The target is the lasso peptide biosynthesis B2 protein of Rathayibacter iranicus.

Target sequence: MQHRSYPFFGLDARDAIAAARVISWLPPDRMQLLMRGISRGARPATIAQTQKARDIVCAPSRRCAGQGCVQRSIAVVVLCRMRSSSPNWRTGFGTEPFIAHAWVEADGQPVGEPEAVARYFVAHAVDVDLLSSRLA

Starting antibody Fv, numbered sequentially along each chain: VH: QVQLVQSGAEVKKPGASVKVSCKASGFTFTGYYIHWVRQAPGQRLEWMGWIEVGSDEKIYDAKFQGRVTITRDTSASTAYMELSSLRSEDTAVYYCARPDTPGDQRPVWGQGTLVTVSS VL: DIVMTQSPDSLAVSLGERATINCKSSQSLLEPLFGINFFAWYQQKPGQPPKLLIYWADKRASGVPDRFSGSGSGTDFTLTISSLQAEDVAVYYCKQSLFGSTFGGGTKVEIK

The predicted pose of the binder on its target:
Amino acid sequence: MQHRSYPFFGLDARDAIAAARVISWLPPDRMQLLMRGISRGARPATIAQTQKARDIVCAPSRRCAGQGCVQRSIAVVVLCRMRSSSPNWRTGFGTEPFIAHAWVEADGQPVGEPEAVARYFVAHAVDVDLLSSRLA
Amino acid sequence: QVQLVQSGAEVKKPGASVKVSCKASGFTFTGYYIHWVRQAPGQRLEWMGWIEVGSDEKIYDAKFQGRVTITRDTSASTAYMELSSLRSEDTAVYYCARPDTPGDQRPVWGQGTLVTVSS
Amino acid sequence: DIVMTQSPDSLAVSLGERATINCKSSQSLLEPLFGINFFAWYQQKPGQPPKLLIYWADKRASGVPDRFSGSGSGTDFTLTISSLQAEDVAVYYCKQSLFGSTFGGGTKVEIK
Repeated sequence: MQHRSYPFFGLDARDAIAAARVISWLPPDRMQLLMRGISRGARPATIAQTQKARDIVCAPSRRCAGQGCVQRSIAVVVLCRMRSSSPNWRTGFGTEPFIAHAWVEADGQPVGEPEAVARYFVAHAVDVDLLSSRLA
Repeated sequence: QVQLVQSGAEVKKPGASVKVSCKASGFTFTGYYIHWVRQAPGQRLEWMGWIEVGSDEKIYDAKFQGRVTITRDTSASTAYMELSSLRSEDTAVYYCARPDTPGDQRPVWGQGTLVTVSS
Repeated sequence: DIVMTQSPDSLAVSLGERATINCKSSQSLLEPLFGINFFAWYQQKPGQPPKLLIYWADKRASGVPDRFSGSGSGTDFTLTISSLQAEDVAVYYCKQSLFGSTFGGGTKVEIK
């Protein structure tokens, strides 16, 4: 029985947002380890796939749309992973001003971020393994 | 070469406004923050605020909130600082600065603009 | 509001001798997620903008001579000039950048 409705679309996004909320409570090193596990075996997400996932998680969640950059970045990875892809995941900071931040990258570029984020210091990084993206 | 070039010195009367320009060259203007800092004669440096050039987001120090306006014109690669309701204690050298990227830590400063407020 | 307190206000040191400048912050500048002190030292000569010497408490900026070193963490920081040269006559400022931006009051360094 195939049923396509708003609840199924909302559940995928809601599940990703909820999982991201839980994961965002972890210490940074454990968060990075878990994010590496989530990304294992995925294809690299395109800019378009990553931006779309970002739009989807930000629509129902004010925190993901606003100041919740850690939760947003994790939710984007989780949602992409449900669709067999993953962007690269980053945490770090801008200096002067100091801004702690988390974001996702595709094709070497931050996605959905102000241009200045490309120059932030990267503290934690999870990259999609190109060899593992060759799925049989 | 990375450069910030400011407008020339100004003499103003109390109650007037001043607008100092800061023209950027040698880097992608929209990818950076521009800070404004002043220094009254014989006194410490005072941070006034910053602008994120790409987004036009700006933050002002509480001391200047309500009197300072920081803006930019991306087509001219120029940032501006306007200070209104000038008083004699606003006499200072005003600097714009671009902070550098983390790990390179070589901020670029404009040459400074002397603003003198006297009757 | 962060208060940055420098000491001494002025310092006279013989050529080739050690100069030591202290700065205290009213709050810790050690950011716990990244383990970095958002603290810097600047040098300023008359008629010039400030020049960055030390960032993150103990990292020398590019082109800064080895005689300049920074130390400390949290609330207490020190700039050391191991062998003072004539060109080091300047005013030195500390700066915090974790909670906005705040400069210290400055320390004037002169040749004795």

All structures, and all judgments of whether binding rises, falls or holds, are computed rather than measured.

The first step makes heavy-chain Y32D, E52W and P99R. Y32 hydrogen-bonds to target R119, E52 touches target A116, and P99 rests against target E96. On this prediction, the substitutions would make binding much weaker, so the starting Fv remains the working design. W52 adds target P114, but D32 only grazes R119, and R99 brings a like charge near it, a plausible source of repulsion.

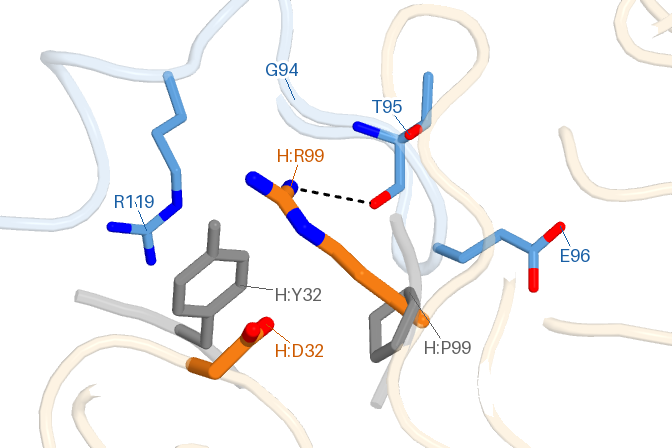
Heavy-chain P99R and Y32D near target E96 and R119, with old side chains gray, new ones orange and target residues blue. The close-ups each come from a single predicted structure, whose polar contacts are dashed; some don't hold up in repeat predictions, and the text doesn't count them.

The next step combines heavy-chain Y33E and P102I with light-chain E31Q. Y33 touches target P97 and A116 and hydrogen-bonds to Y120; P102 meets target T95 and F121, and E31 target F98. Applied to the working design, the set strongly disfavors predicted binding and is dropped. I102 and Q31 keep their contacts, while E33 gains a salt bridge to target R119 that may not repay the lost ring packing.

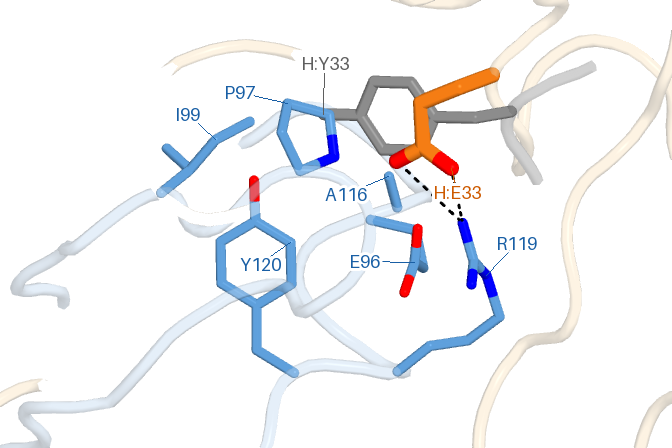
Heavy-chain Y33E with target P97, R119 and Y120.

Light-chain F34D, I36F and F38W alter CDR-L1. All three original residues touch target F93, F34 and F38 also meet F98, and F34 reaches G92, A100 and A123. The substitutions appear to impair modelled binding severely and are discarded. No reliable pose emerges, although burying aspartate in this nonpolar patch is likely to be costly.

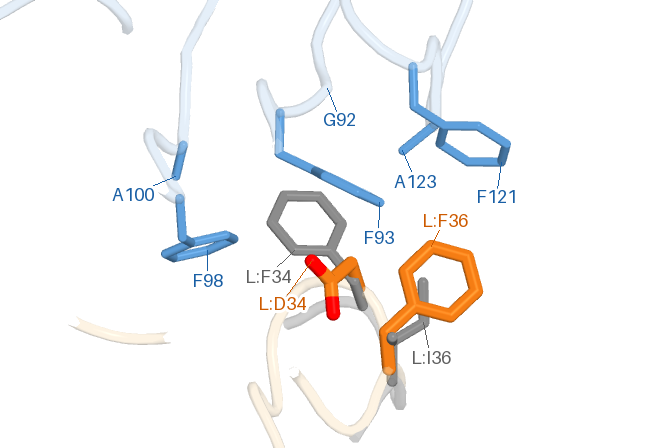
Light-chain F34D and I36F, overlaid on the working design's pose, with target F93 and F98.

Heavy-chain Y33E and P102I return, now with light-chain L33I, where leucine touches target P28. Predicted binding is far down against the working design, which stands. The pose is uncertain, so contacts offer no explanation, but the recurring heavy-chain pair is suspect.

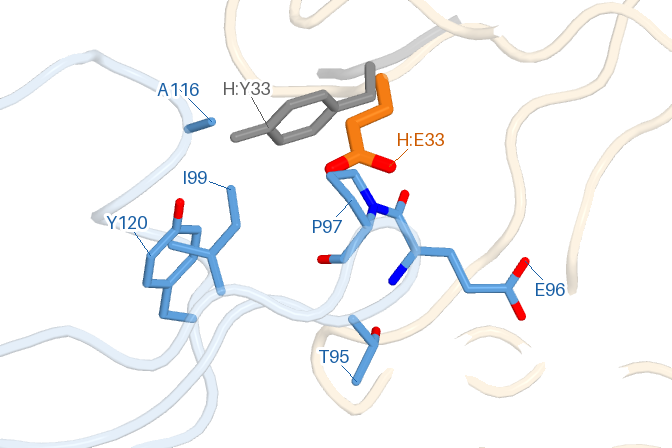
Heavy-chain Y33E, overlaid on the working design's pose, with target P97 and Y120.

Heavy-chain E52P joins light-chain E31Y and S97T, at positions touching target A116, F98 and E96, respectively. On this prediction, binding would be about the same, and the set is not adopted. P52 loses contact, Y31 adds target A100, and T97 stays against E96. Heavy-chain T30 and Y32 lose hydrogen bonds, so gains and losses may cancel.

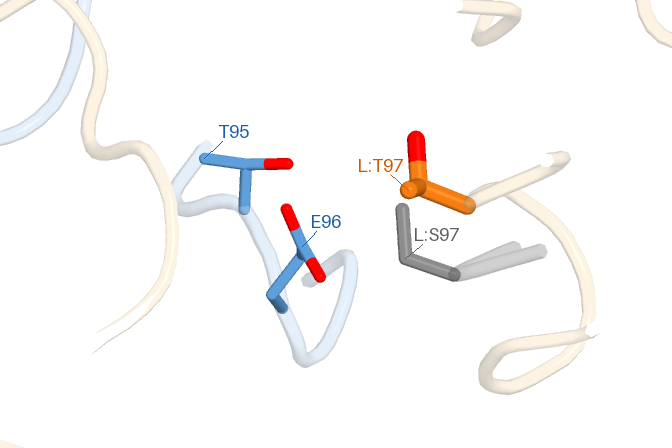
Light-chain S97T with target T95 and E96.

Heavy-chain Y33H and Q105E accompany light-chain L98W. Y33 lies against target P97, Q105 has no stable contact, and L98 touches target F98. The combination strongly disfavors computed binding and is dropped. E105 forms a salt bridge with target R119, W98 keeps F98, and H33 meets target P97 and I99 but loses A116 and Y120. The smaller, more polar histidine may replace tyrosine poorly.

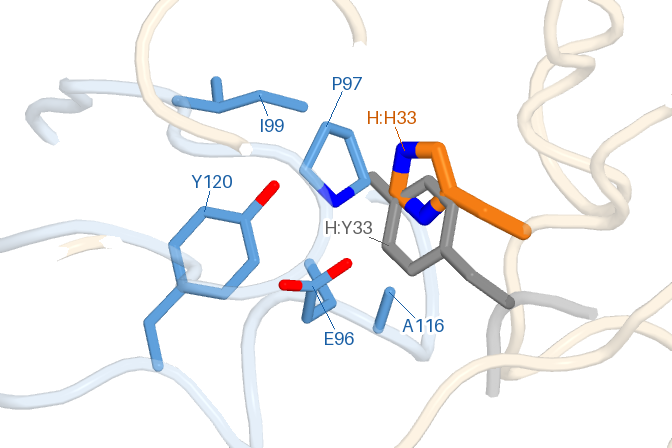
Heavy-chain Y33H with target P97, I99 and Y120.

Heavy-chain Y33A and light-chain L33A and F38H change residues touching target P97, P28 and the F93/F98 pair, respectively. They appear to impair predicted binding greatly and are not kept. H38 retains both partners, but heavy-chain A33 scarcely reaches the target and light-chain A33 loses contact. Reduced hydrophobic burial is a likely cause.

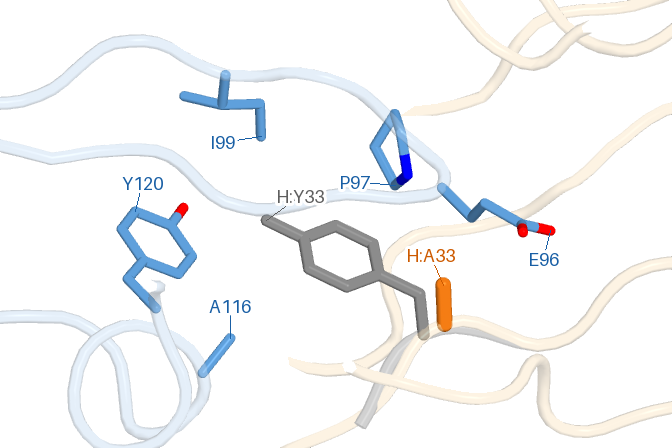
Heavy-chain Y33A with target E96 and P97.

The following step makes light-chain F34Y, I36T and K95Y. F34 and I36 cover target F93, and K95 forms a salt bridge with target E96. Computed binding is far down, leaving the working design unchanged. The model cannot place this variant reliably; added hydroxyls in a nonpolar patch and the missing positive charge could both contribute.

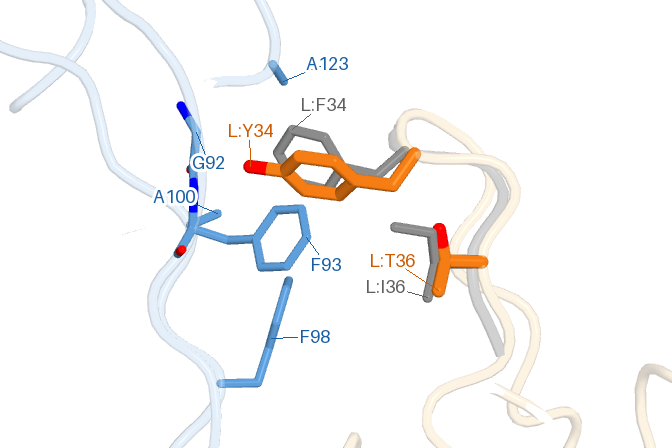
Light-chain F34Y and I36T, overlaid on the working design's pose, with target F93 and F98.

Heavy-chain P102L is combined with light-chain F34V and W56L. P102 touches target T95 and F121, F34 spans the patch around target F98, and W56 meets target F93 and F121. On this prediction, binding would be weaker, and the set is dropped. L102 trades T95 for target G94, R119 and Y120, while V34 keeps only F93 and L56 only F121. The aliphatic side chains probably cover this surface less well than the rings.

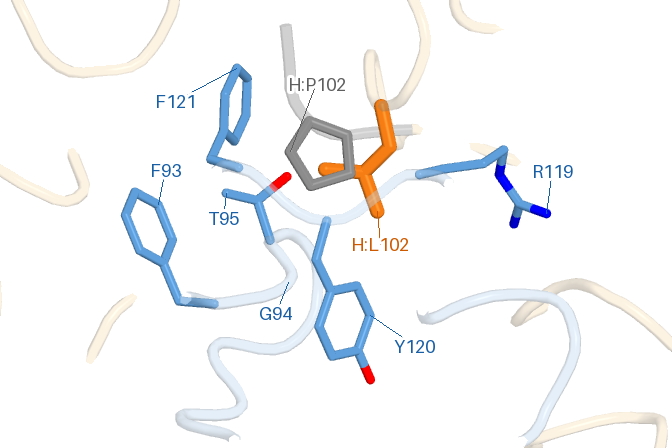
Heavy-chain P102L, with the earlier binder overlaid on the new pose, near target R119, Y120 and F121.

Heavy-chain Y33L and H35N come with light-chain E31V. Y33 touches target P97, H35 hydrogen-bonds to the backbone of target E96, and E31 touches target F98. The set strongly disfavors predicted binding and is discarded. With no dependable pose, disrupted recognition of the E96–P97 loop is only a conjecture.

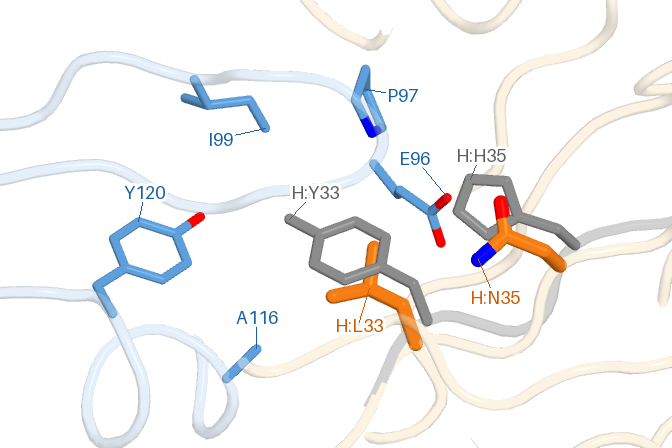
Heavy-chain Y33L and H35N with target E96 and P97.

Heavy-chain Y33H reappears with light-chain F34W and K95H, at positions engaging target P97, the F93/F98 patch and E96, respectively. The substitutions appear to impair modelled binding sharply and are not kept. H33 holds only P97, W34 keeps most of the patch, and H95 just brushes E96. The lost salt bridge is a plausible cost, since histidine is shorter than lysine and mostly uncharged.

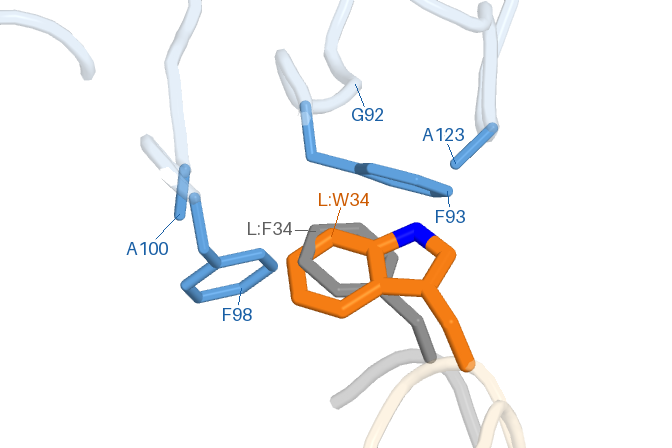
Light-chain F34W with target F93, F98, A100 and A123.

Heavy-chain Y32H and D104G are paired with light-chain L33F. Y32 hydrogen-bonds to target R119, D104 has no stable contact, and L33 touches target P28. Predicted binding is up, and this variant becomes the working design. F33 extends from P28 to target T91 and H124, H32 touches R119 without the hydrogen bond, and G104 stays clear. The phenyl ring's wider reach may explain the gain, though it is not isolated. Heavy-chain Y33 loses target A116 and Y120, suggesting those contacts are dispensable.

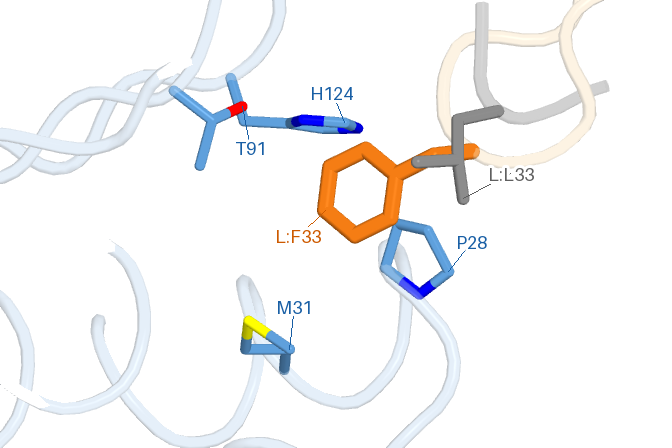
Light-chain L33F with target P28, T91 and H124.

Light-chain F33L reverses one of those substitutions, alongside S97A and L98A, where the old residues touch target E96 and F98. On this prediction, binding would be much weaker, so the working design stands. L33 retreats to target P28 alone, A97 still meets E96, and A98 loses contact. Light-chain F34 also loses target G92 and A100, so thinner packing probably contributes.

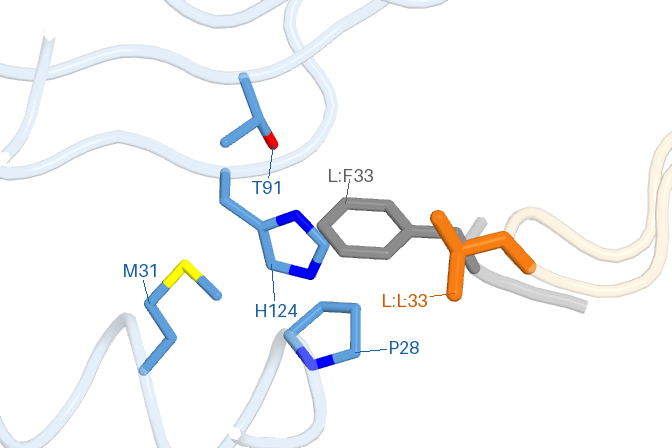
Light-chain F33L with target P28, T91 and H124.

Heavy-chain G31D joins light-chain E31Y and S97N. G31 only skims target E115, A116 and R119, while E31 touches target F98 and S97 target E96. Applied to the working design, the set favors predicted binding and is carried forward. D31 forms a salt bridge and a backbone hydrogen bond with R119, Y31 covers F98 and target A100, and N97 hydrogen-bonds to E96. Light-chain F33 also reaches target M31. Each new side chain suits its partner, but the credit cannot be divided.

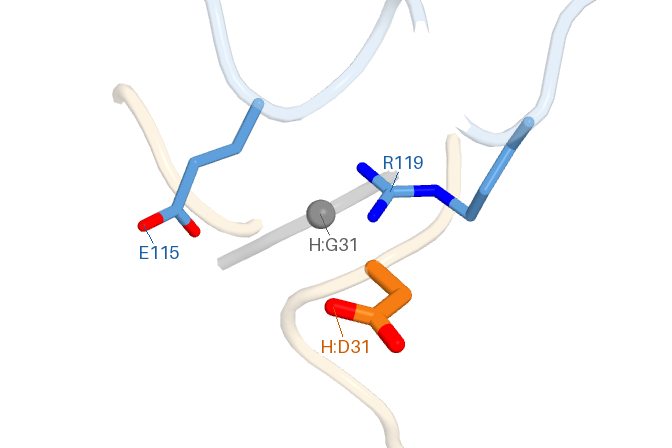
Heavy-chain G31D with target E115 and R119.

Heavy-chain D31E, H35K and P102F replace residues engaging target R119, E96 and F121, respectively. They appear to impair modelled binding and are dropped. E31 keeps only the backbone hydrogen bond, and F102 leaves F121 for target G94, R119 and Y120. K35 trades its hydrogen bond for a salt bridge to E96, while light-chain N97 loses its own bond there. Disturbed hydrogen bonding around E96 may outweigh the new charge pair.

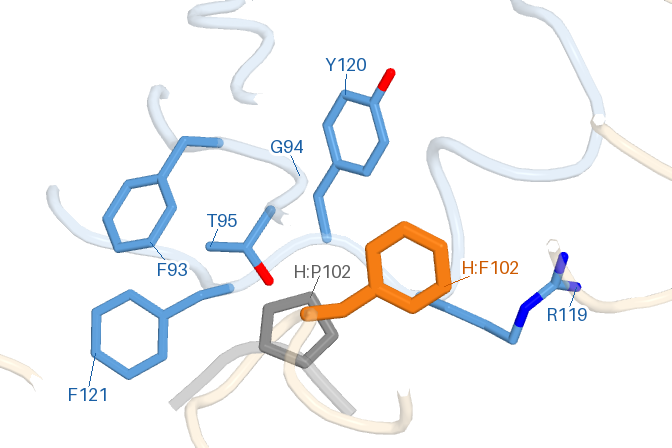
Heavy-chain P102F with target G94, R119, Y120 and F121.

Heavy-chain D31A and P102K accompany light-chain I36V, at positions touching target R119, F121 and F93, respectively. Predicted binding is roughly flat, and the working design is retained. A31 loses the salt bridge but keeps the backbone hydrogen bond, K102 adds R119 and target Y120, and V36 still meets F93. Heavy-chain T101 gains backbone hydrogen bonds with target T95. Either these gains compensate or the salt bridge contributes little.

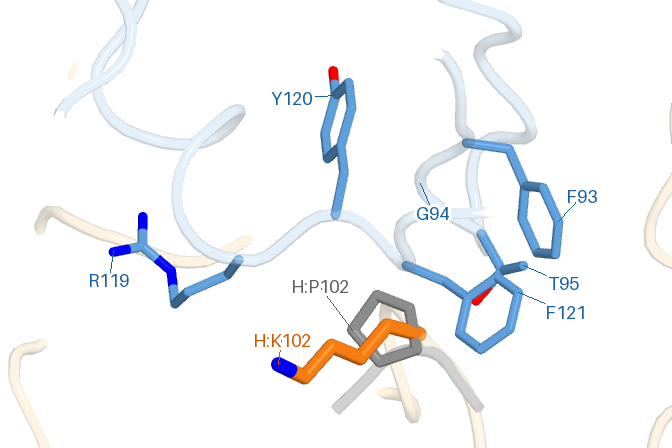
Heavy-chain P102K with target R119, Y120 and F121.

The best design carries heavy-chain G31D, Y32H and D104G and light-chain E31Y, L33F and S97N. It is predicted to bind far better than the starting Fv, with a confidently modelled interface.

Final design: VH: QVQLVQSGAEVKKPGASVKVSCKASGFTFTDHYIHWVRQAPGQRLEWMGWIEVGSDEKIYDAKFQGRVTITRDTSASTAYMELSSLRSEDTAVYYCARPDTPGGQRPVWGQGTLVTVSS VL: DIVMTQSPDSLAVSLGERATINCKSSQSLLYPFFGINFFAWYQQKPGQPPKLLIYWADKRASGVPDRFSGSGSGTDFTLTISSLQAEDVAVYYCKQNLFGSTFGGGTKVEIK

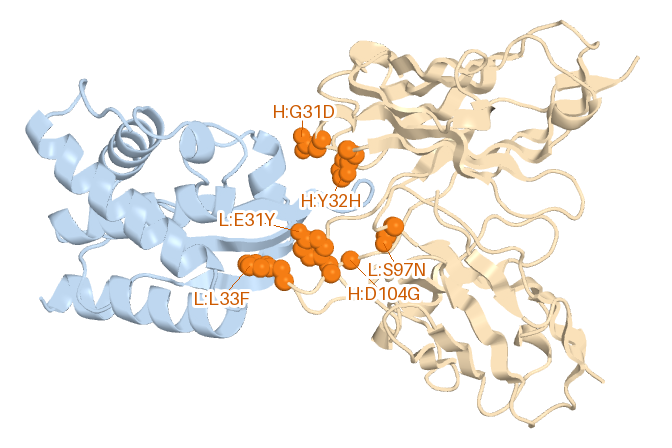
The final complex, with the target pale blue, the binder pale orange and side chains that differ from the start as orange spheres.

The predictions favor broad aromatic coverage of the target surface around F93, F98, A100 and F121, supplied by light-chain Y31, F34, F38 and W56, with an aliphatic residue at 36 and leucine at 98. Light-chain F33 extends that coverage to target P28, M31, T91 and H124. Target E96 is best served by light-chain K95 for charge pairing and by heavy-chain H35 and light-chain N97 for hydrogen bonding, while target P97 takes the rings of heavy-chain Y33 and W50. Aspartate at heavy-chain 31 suits target R119 but seems optional.

Because substitutions come in groups, the cautions are inferences. Every set that replaces heavy-chain Y33 or light-chain F34, F38, K95 or L98 lowers predicted binding. The predictions also argue against arginine at heavy-chain 99, shrinking the side chains that cover the hydrophobic patch, and giving up ring packing for a new salt bridge.